# Fitting a minibinder to the helical face of a Bacillota redox protein

An arginine stands out at this site, offering a positive tip for pairing with an acid and a long stem for nonpolar side chains to lean against. It belongs to our target, a C_GCAxxG_C_C family redox protein from Bacillota.

Target sequence: MDDMALEARSRAGNKFKDGLNCSESILHAFNEMMNNPLNPESLKMATGFGGGLGHAGCMCGALTGSVMILGLLKGRLDPTQSREPGYDAAHDFHDRFSNENGGTCCRVLNPHEFDSPEHLRRCLKLTGGTAKLLMEFIQEKDLVDSEFAWTV

Starting binder, 89 residues: DLFDEALDVMAKIEKEDDLDDLKDLAKELIDLEDKIVEKYGIKPHIFAAMKFYMQQAIDVDDLDESKKIAEDVLDYIEDGLEDVKKLVQ

That arginine is the target's R121. The binder approaches with its third and fourth helices, surrounding R121 with Y53, I69, D72 and V73. All structures and outcomes here come from computational prediction, and none has been measured. Each variant is built on, and compared with, the best design so far, which I call the template.

## 1. I46R+Y76Q+D83G

With I46R+Y76Q+D83G, the binder is predicted to grip the target far worse. No reliable pose emerges. In the template, I46 touches the target's L6, Y76 lies against its R9, L124 and K125, and D83 pairs with its K132. Losing nonpolar surface and a salt bridge together could explain the collapse, though I cannot apportion the blame.

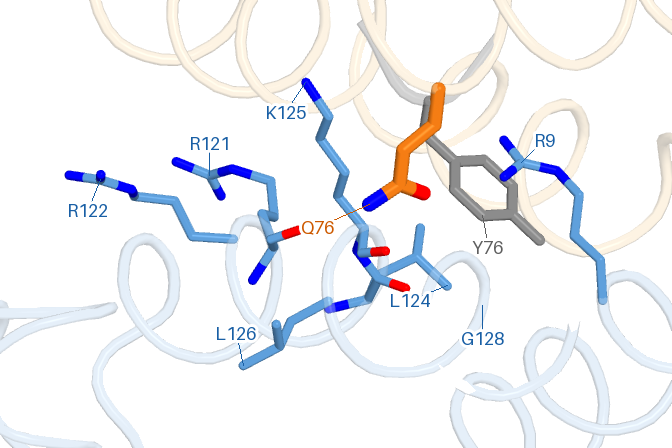
Y76Q laid onto the template's pose near target R9, L124 and K125, with the old side chain gray, the new one orange and target residues blue. Here and below, any dashes link polar atoms that lie close in one sampled model; the text follows the consensus of the predictions, so the two can differ.

## 2. H45R+D72I+G80E

The H45R+D72I+G80E change sharply decreases predicted affinity. Again the placement is too uncertain to read. In the template, H45 hydrogen-bonds to target E7, D72 forms a salt bridge with target R121, and G80 just grazes target R9. Isoleucine cannot supply that bridge, and glutamate may crowd the space glycine leaves.

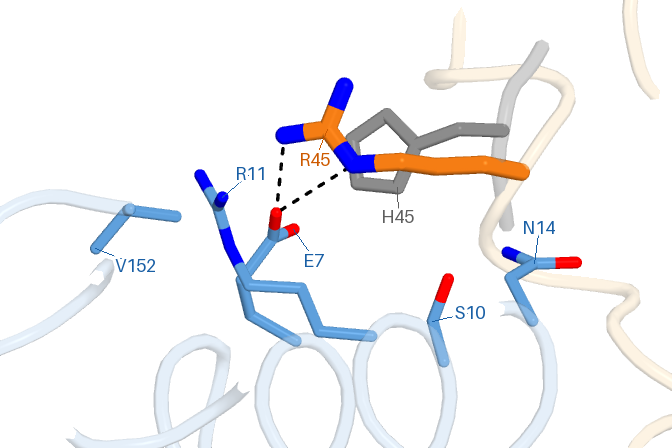
H45R with target E7, S10, R11 and N14.

## 3. M50E

M50E yields a tighter binder in the model. The methionine on helix 3 has no consistent partner, whereas glutamate forms a salt bridge with target R9. Nearby, the binder's A49 and Y76 gain contact with target L124 and G128, respectively. The new charge pair is the likely source of the gain, and M50E enters the template.

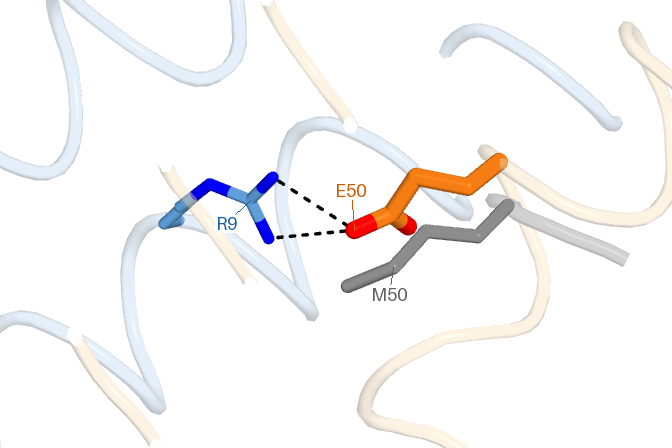
M50E with target R9.

## 4. I46Q+A49Y+F52Y

Carrying I46Q+A49Y+F52Y, the binder is predicted to fall far short of the template. Q46 adds a hydrogen bond to target E7, Y52 stays against target K17, and Y49 spreads onto target R9 and S10. Meanwhile, the binder's Y76 loses target L124. I suspect that a large ring in alanine's place disturbs the neighboring packing, despite its added contacts.

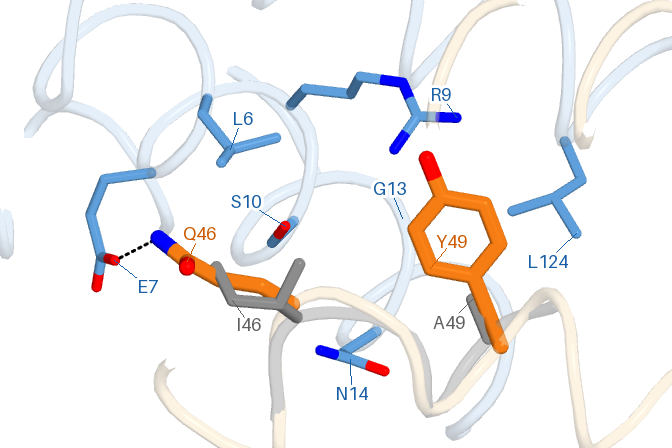
A49Y and I46Q with target L6, E7, R9, S10, G13, N14 and L124.

## 5. A49S

As I read the prediction, A49S is a non-event for binding. Like alanine, serine sits against target G13, K17 and L124 and keeps a backbone hydrogen bond with target N14. It seems small enough to fit, but its hydroxyl brings no evident benefit.

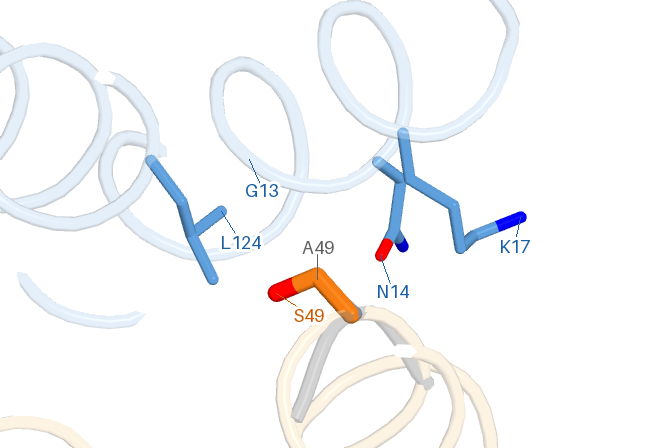
A49S with target G13, N14, K17 and L124.

## 6. Y53F

With Y53F, the modelled grip is about the same. The helix 3 ring still lies among target K17, R121 and L124, and now touches target F16 too. The hydroxyl appears dispensable. The template keeps tyrosine.

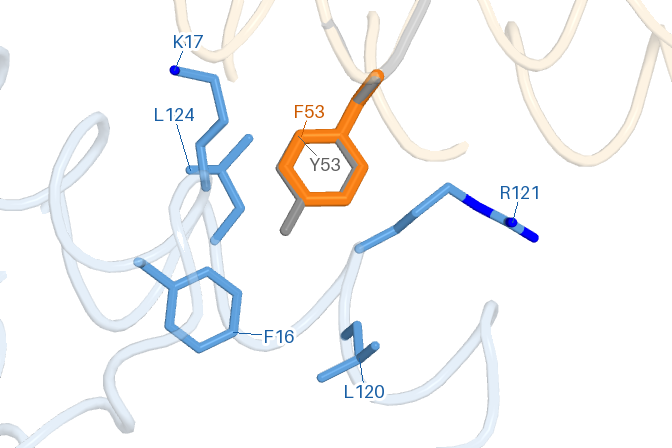
Y53F with target F16, K17, L120, R121 and L124.

## 7. K12E+E14L+P44K

Within the binder, K12E+E14L+P44K leaves predicted affinity essentially unaltered. Positions 12 and 14 lie on helix 1, and position 44 on helix 3. None holds a steady target contact before or after, which probably explains why such different chemistry is tolerated.

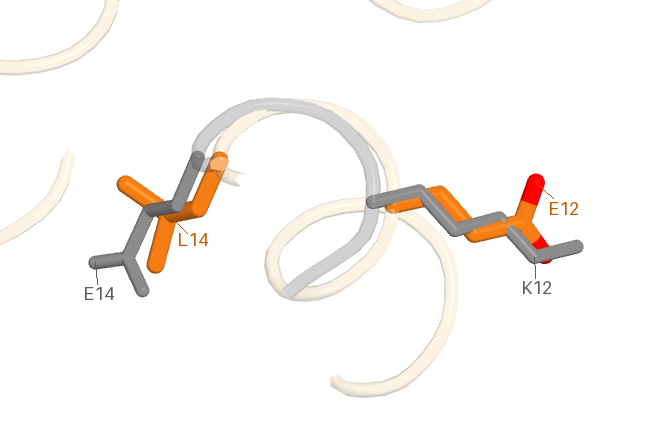
K12E and E14L, with no target residue close enough to draw.

## 8. I69K

I69K yields a binder computed to be equivalent to the template. On helix 4, isoleucine leans on target R121, while lysine finds no lasting partner. Elsewhere, the binder's D79 gains a salt bridge with target K125, and its K43 loses one with target E7. Either the isoleucine contact matters little or these shifts offset its loss.

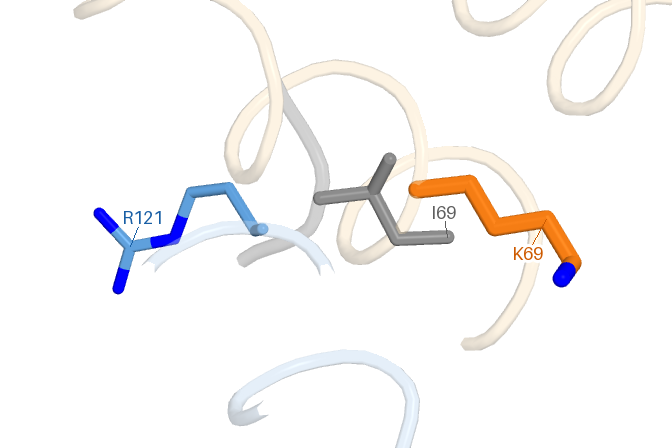
I69K with target R121.

## 9. A49K+D72N+G80S

The A49K+D72N+G80S variant underperforms the template by a wide predicted margin. It has no trustworthy pose. Lysine puts a long, charged chain where alanine nestles against target G13, asparagine removes the charge that pairs with target R121, and serine adds bulk near target R9. Any of these could contribute.

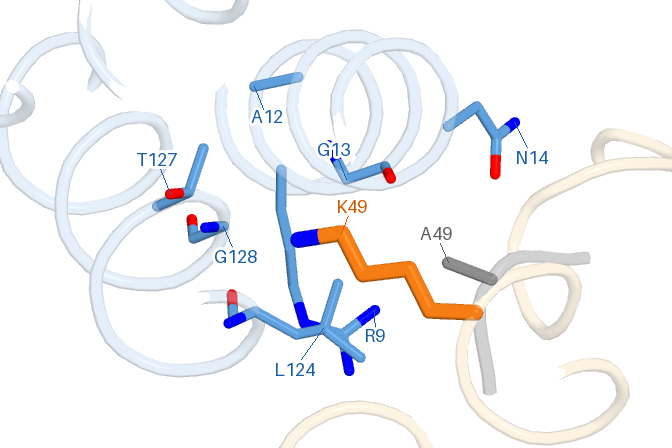
A49K laid onto the template's pose near target R9, G13, N14 and L124.

## 10. G80Q

I read G80Q as a predicted loss for binding. Glycine on helix 4 scarcely reaches the target, whereas glutamine hydrogen-bonds to its R9 and S10. However, target R9 loses its salt bridge to the binder's E50 and its backbone hydrogen bond with Y76, pairing with D83 instead. The new bonds seem to displace a better arrangement.

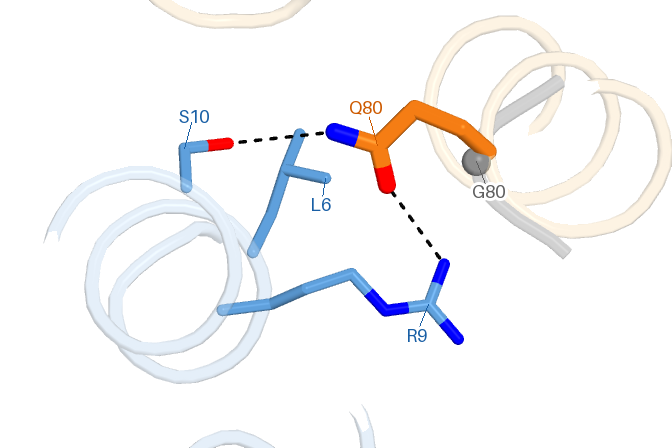
G80Q with target L6, R9 and S10.

## 11. F52Y

With F52Y, the binder is expected to hold the target about as well as before. Either ring rests against target K17, and the hydroxyl finds no partner. This also suggests that F52Y is not, by itself, the trouble in variant 4.

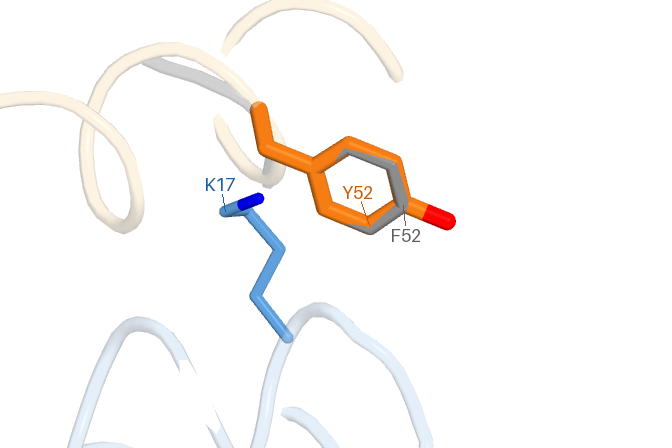
F52Y with target K17.

## 12. L22S+H45S+Y53F

The L22S+H45S+Y53F change increases predicted affinity. Position 22, on helix 2, has no stable target contact either way. S45 gives up histidine's hydrogen bond to target E7 but has backbone hydrogen bonds with target S10 and N14. F53 adds target F16 and L120 to the ring's neighbors, and the binder's Q56 gains a hydrogen bond to target R121.

Y53F alone makes little difference, so the gain presumably needs at least one of the serines. All three mutations join the template.

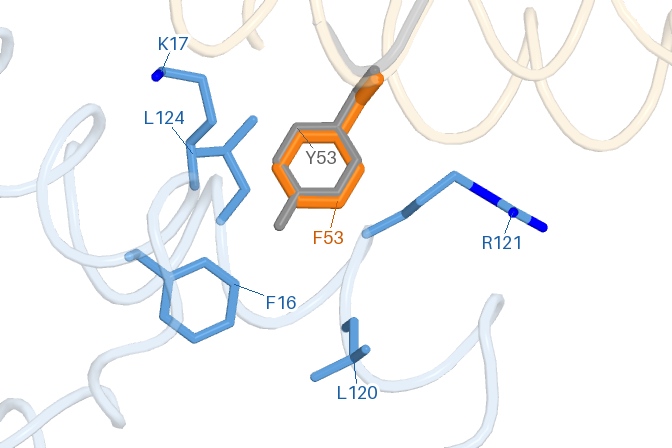
Y53F with target F16, K17, L120, R121 and L124.

## 13. A49V+F52D+K68E

A49V+F52D+K68E yields a looser binder in the model. D52 forms a salt bridge with target K17, but E68 forfeits lysine's bridge to target E118. V49 presses against target N14 and K17, while the binder's F53 loses target F16 and R121. Crowding, removal of the ring at 52 and charge reversal are all plausible causes.

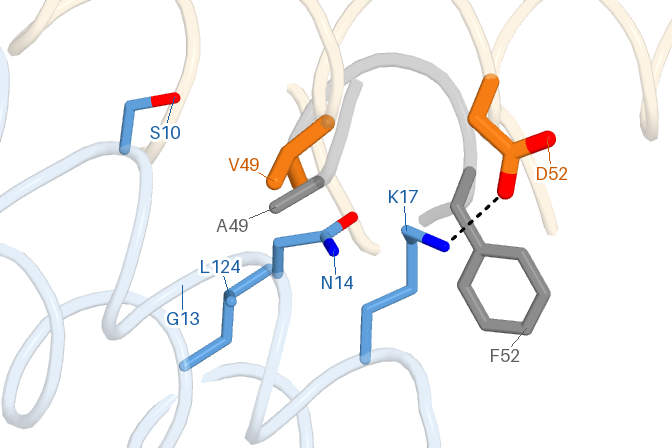
A49V and F52D with target S10, G13, N14, K17 and L124.

## 14. A48S

Given A48S, the binder is predicted to perform like the template. Alanine and serine both merely brush target N14 and K17. This helix 3 position seems too peripheral for a hydroxyl to matter.

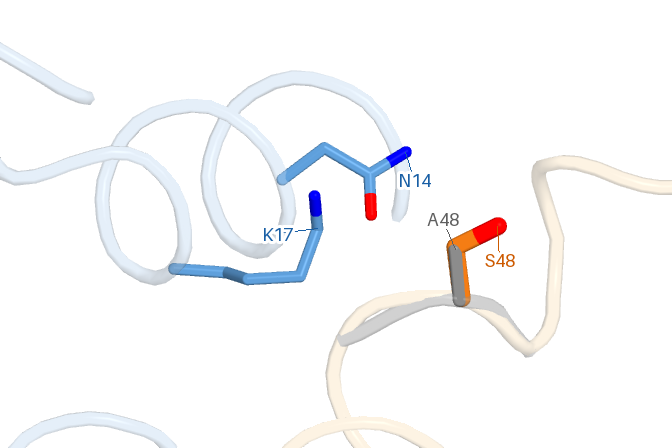
A48S with target N14 and K17.

## 15. Q55E

To my eye, Q55E makes no real difference to predicted binding. Neither side chain steadily engages the target from this spot on helix 3. Unlike the glutamate at position 50, this one finds no positive partner.

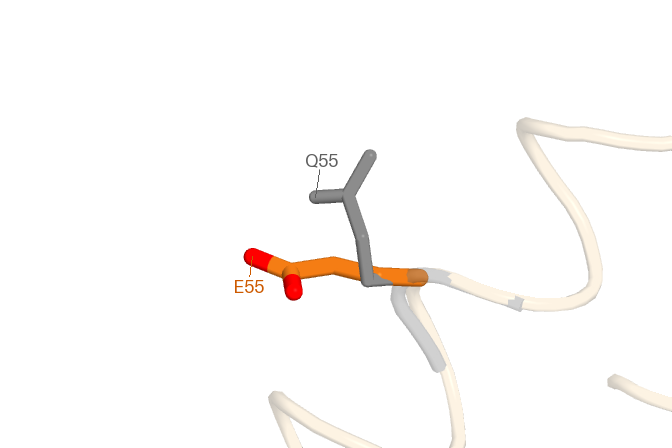
Q55E, with no target residue near enough to show.

## 16. A48S+F52D+L87K

With A48S+F52D+L87K, the predicted grip is worse. S48 remains peripheral, D52 pairs with target K17, and K87 on helix 4 pairs with target D3 but loses leucine's contact with target M1. Since A48S alone is neutral, suspicion falls on the other two. Exposed salt bridges compete with water and may not repay the lost nonpolar contact.

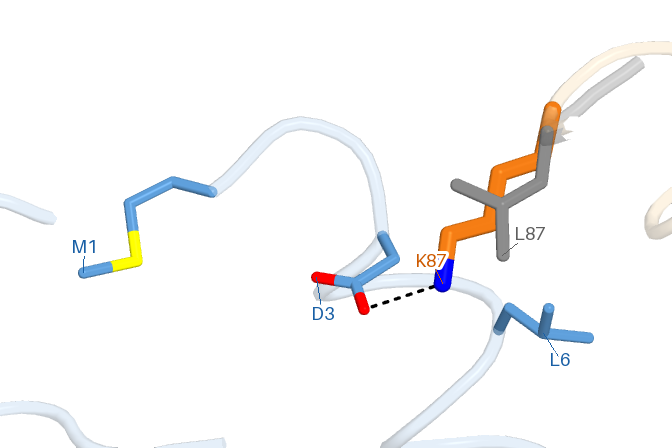
L87K with target M1, D3 and L6.

## 17. A49V+I77M+L87K

The A49V+I77M+L87K change greatly decreases computed affinity. V49 presses on target N14, M77 gains only a glancing contact with target R9, and K87 again trades target M1 for a bridge to D3. The binder's F53 loses target F16 and K17, and its Q56 loses target R121. F53 also loses contacts in variant 13, hinting that valine at 49 wedges the helices apart.

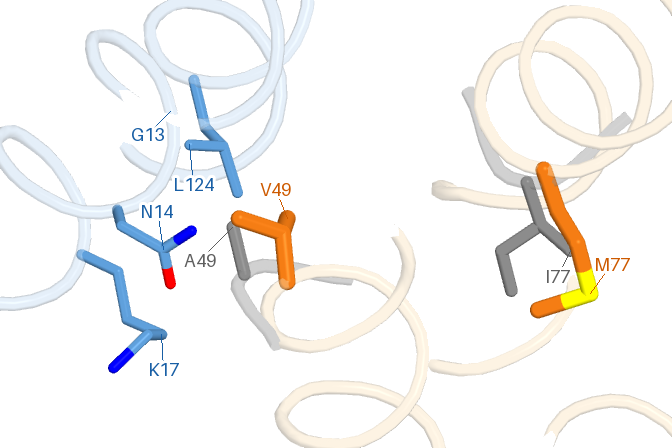
A49V and I77M with target G13, N14, K17 and L124.

## 18. K43R+E50N+F52R

K43R+E50N+F52R yields a binder predicted to be looser than the template. In the loop before helix 3, R43 keeps lysine's salt bridge to target E7 and adds one to D3. R52 trades the ring's contact with target K17 for bonds to N14 and D18, while N50 loses the bridge to target R9. The pose shifts, and the binder's A49 leaves target G13. The new polar contacts apparently fail to compensate.

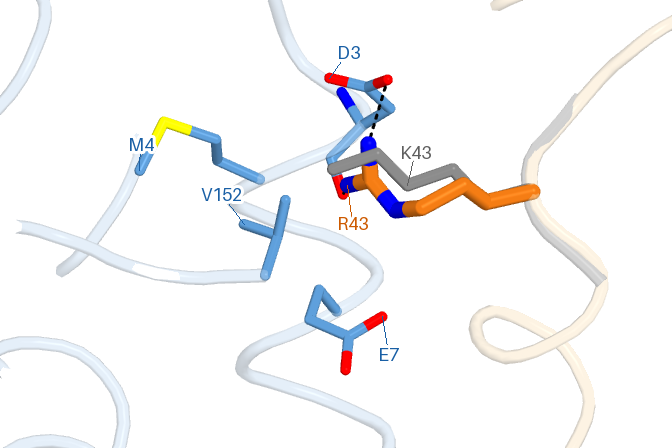
K43R with target D3, M4, E7 and V152, the old binder laid onto the new pose.

## The resulting design

The best design is variant 12, carrying L22S+H45S+M50E+Y53F. It is predicted to bind better than the starting design, and its interface is modelled with confidence.

Final sequence: DLFDEALDVMAKIEKEDDLDDSKDLAKELIDLEDKIVEKYGIKPSIFAAEKFFMQQAIDVDDLDESKKIAEDVLDYIEDGLEDVKKLVQ

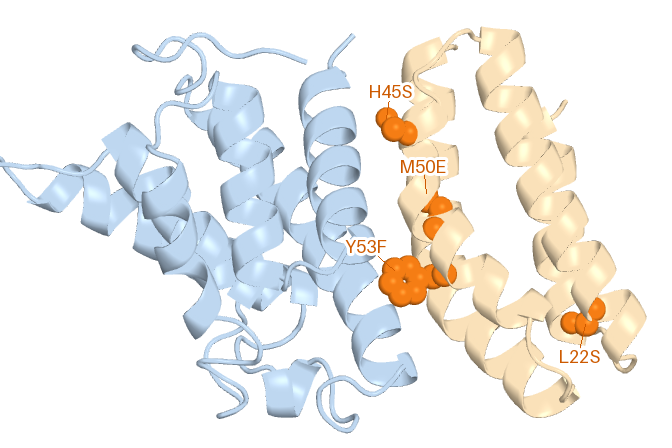
The final complex, with the target pale blue, the binder pale orange and side chains that differ from the start as orange spheres.

## What this target wants

On helix 3, the predictions favor an acid at binder position 50 facing target R9, the only gain traced to a single mutation. They favor a small residue at 49 against target G13, and an aromatic ring, phenylalanine or tyrosine, at both 52 and 53. The first ring rests on target K17, and the second lies among its K17, R121 and L124. Serine at 45 belongs to a favorable combination, though its own share is unknown.

On helix 4, the favored design keeps Y76 across target R9, L124 and K125, with G80 leaving room beside R9. The binder's D72, D75 and D83 meet target R121, K125 and K132, and its K68 meets target E118. Toward the target's N-terminus, the binder's I46, V84 and L87 provide nonpolar cover, and its K43 pairs with target E7. None of these residues except G80 is mutated alone, so their individual importance is uncertain.

The predictions argue against glutamine at 80 and, from combined mutations only, against bulk at 49, loss of the acid at 72, and charges replacing F52 or L87. They favor new polar contacts that leave the existing packing and the pairing with target R9 intact.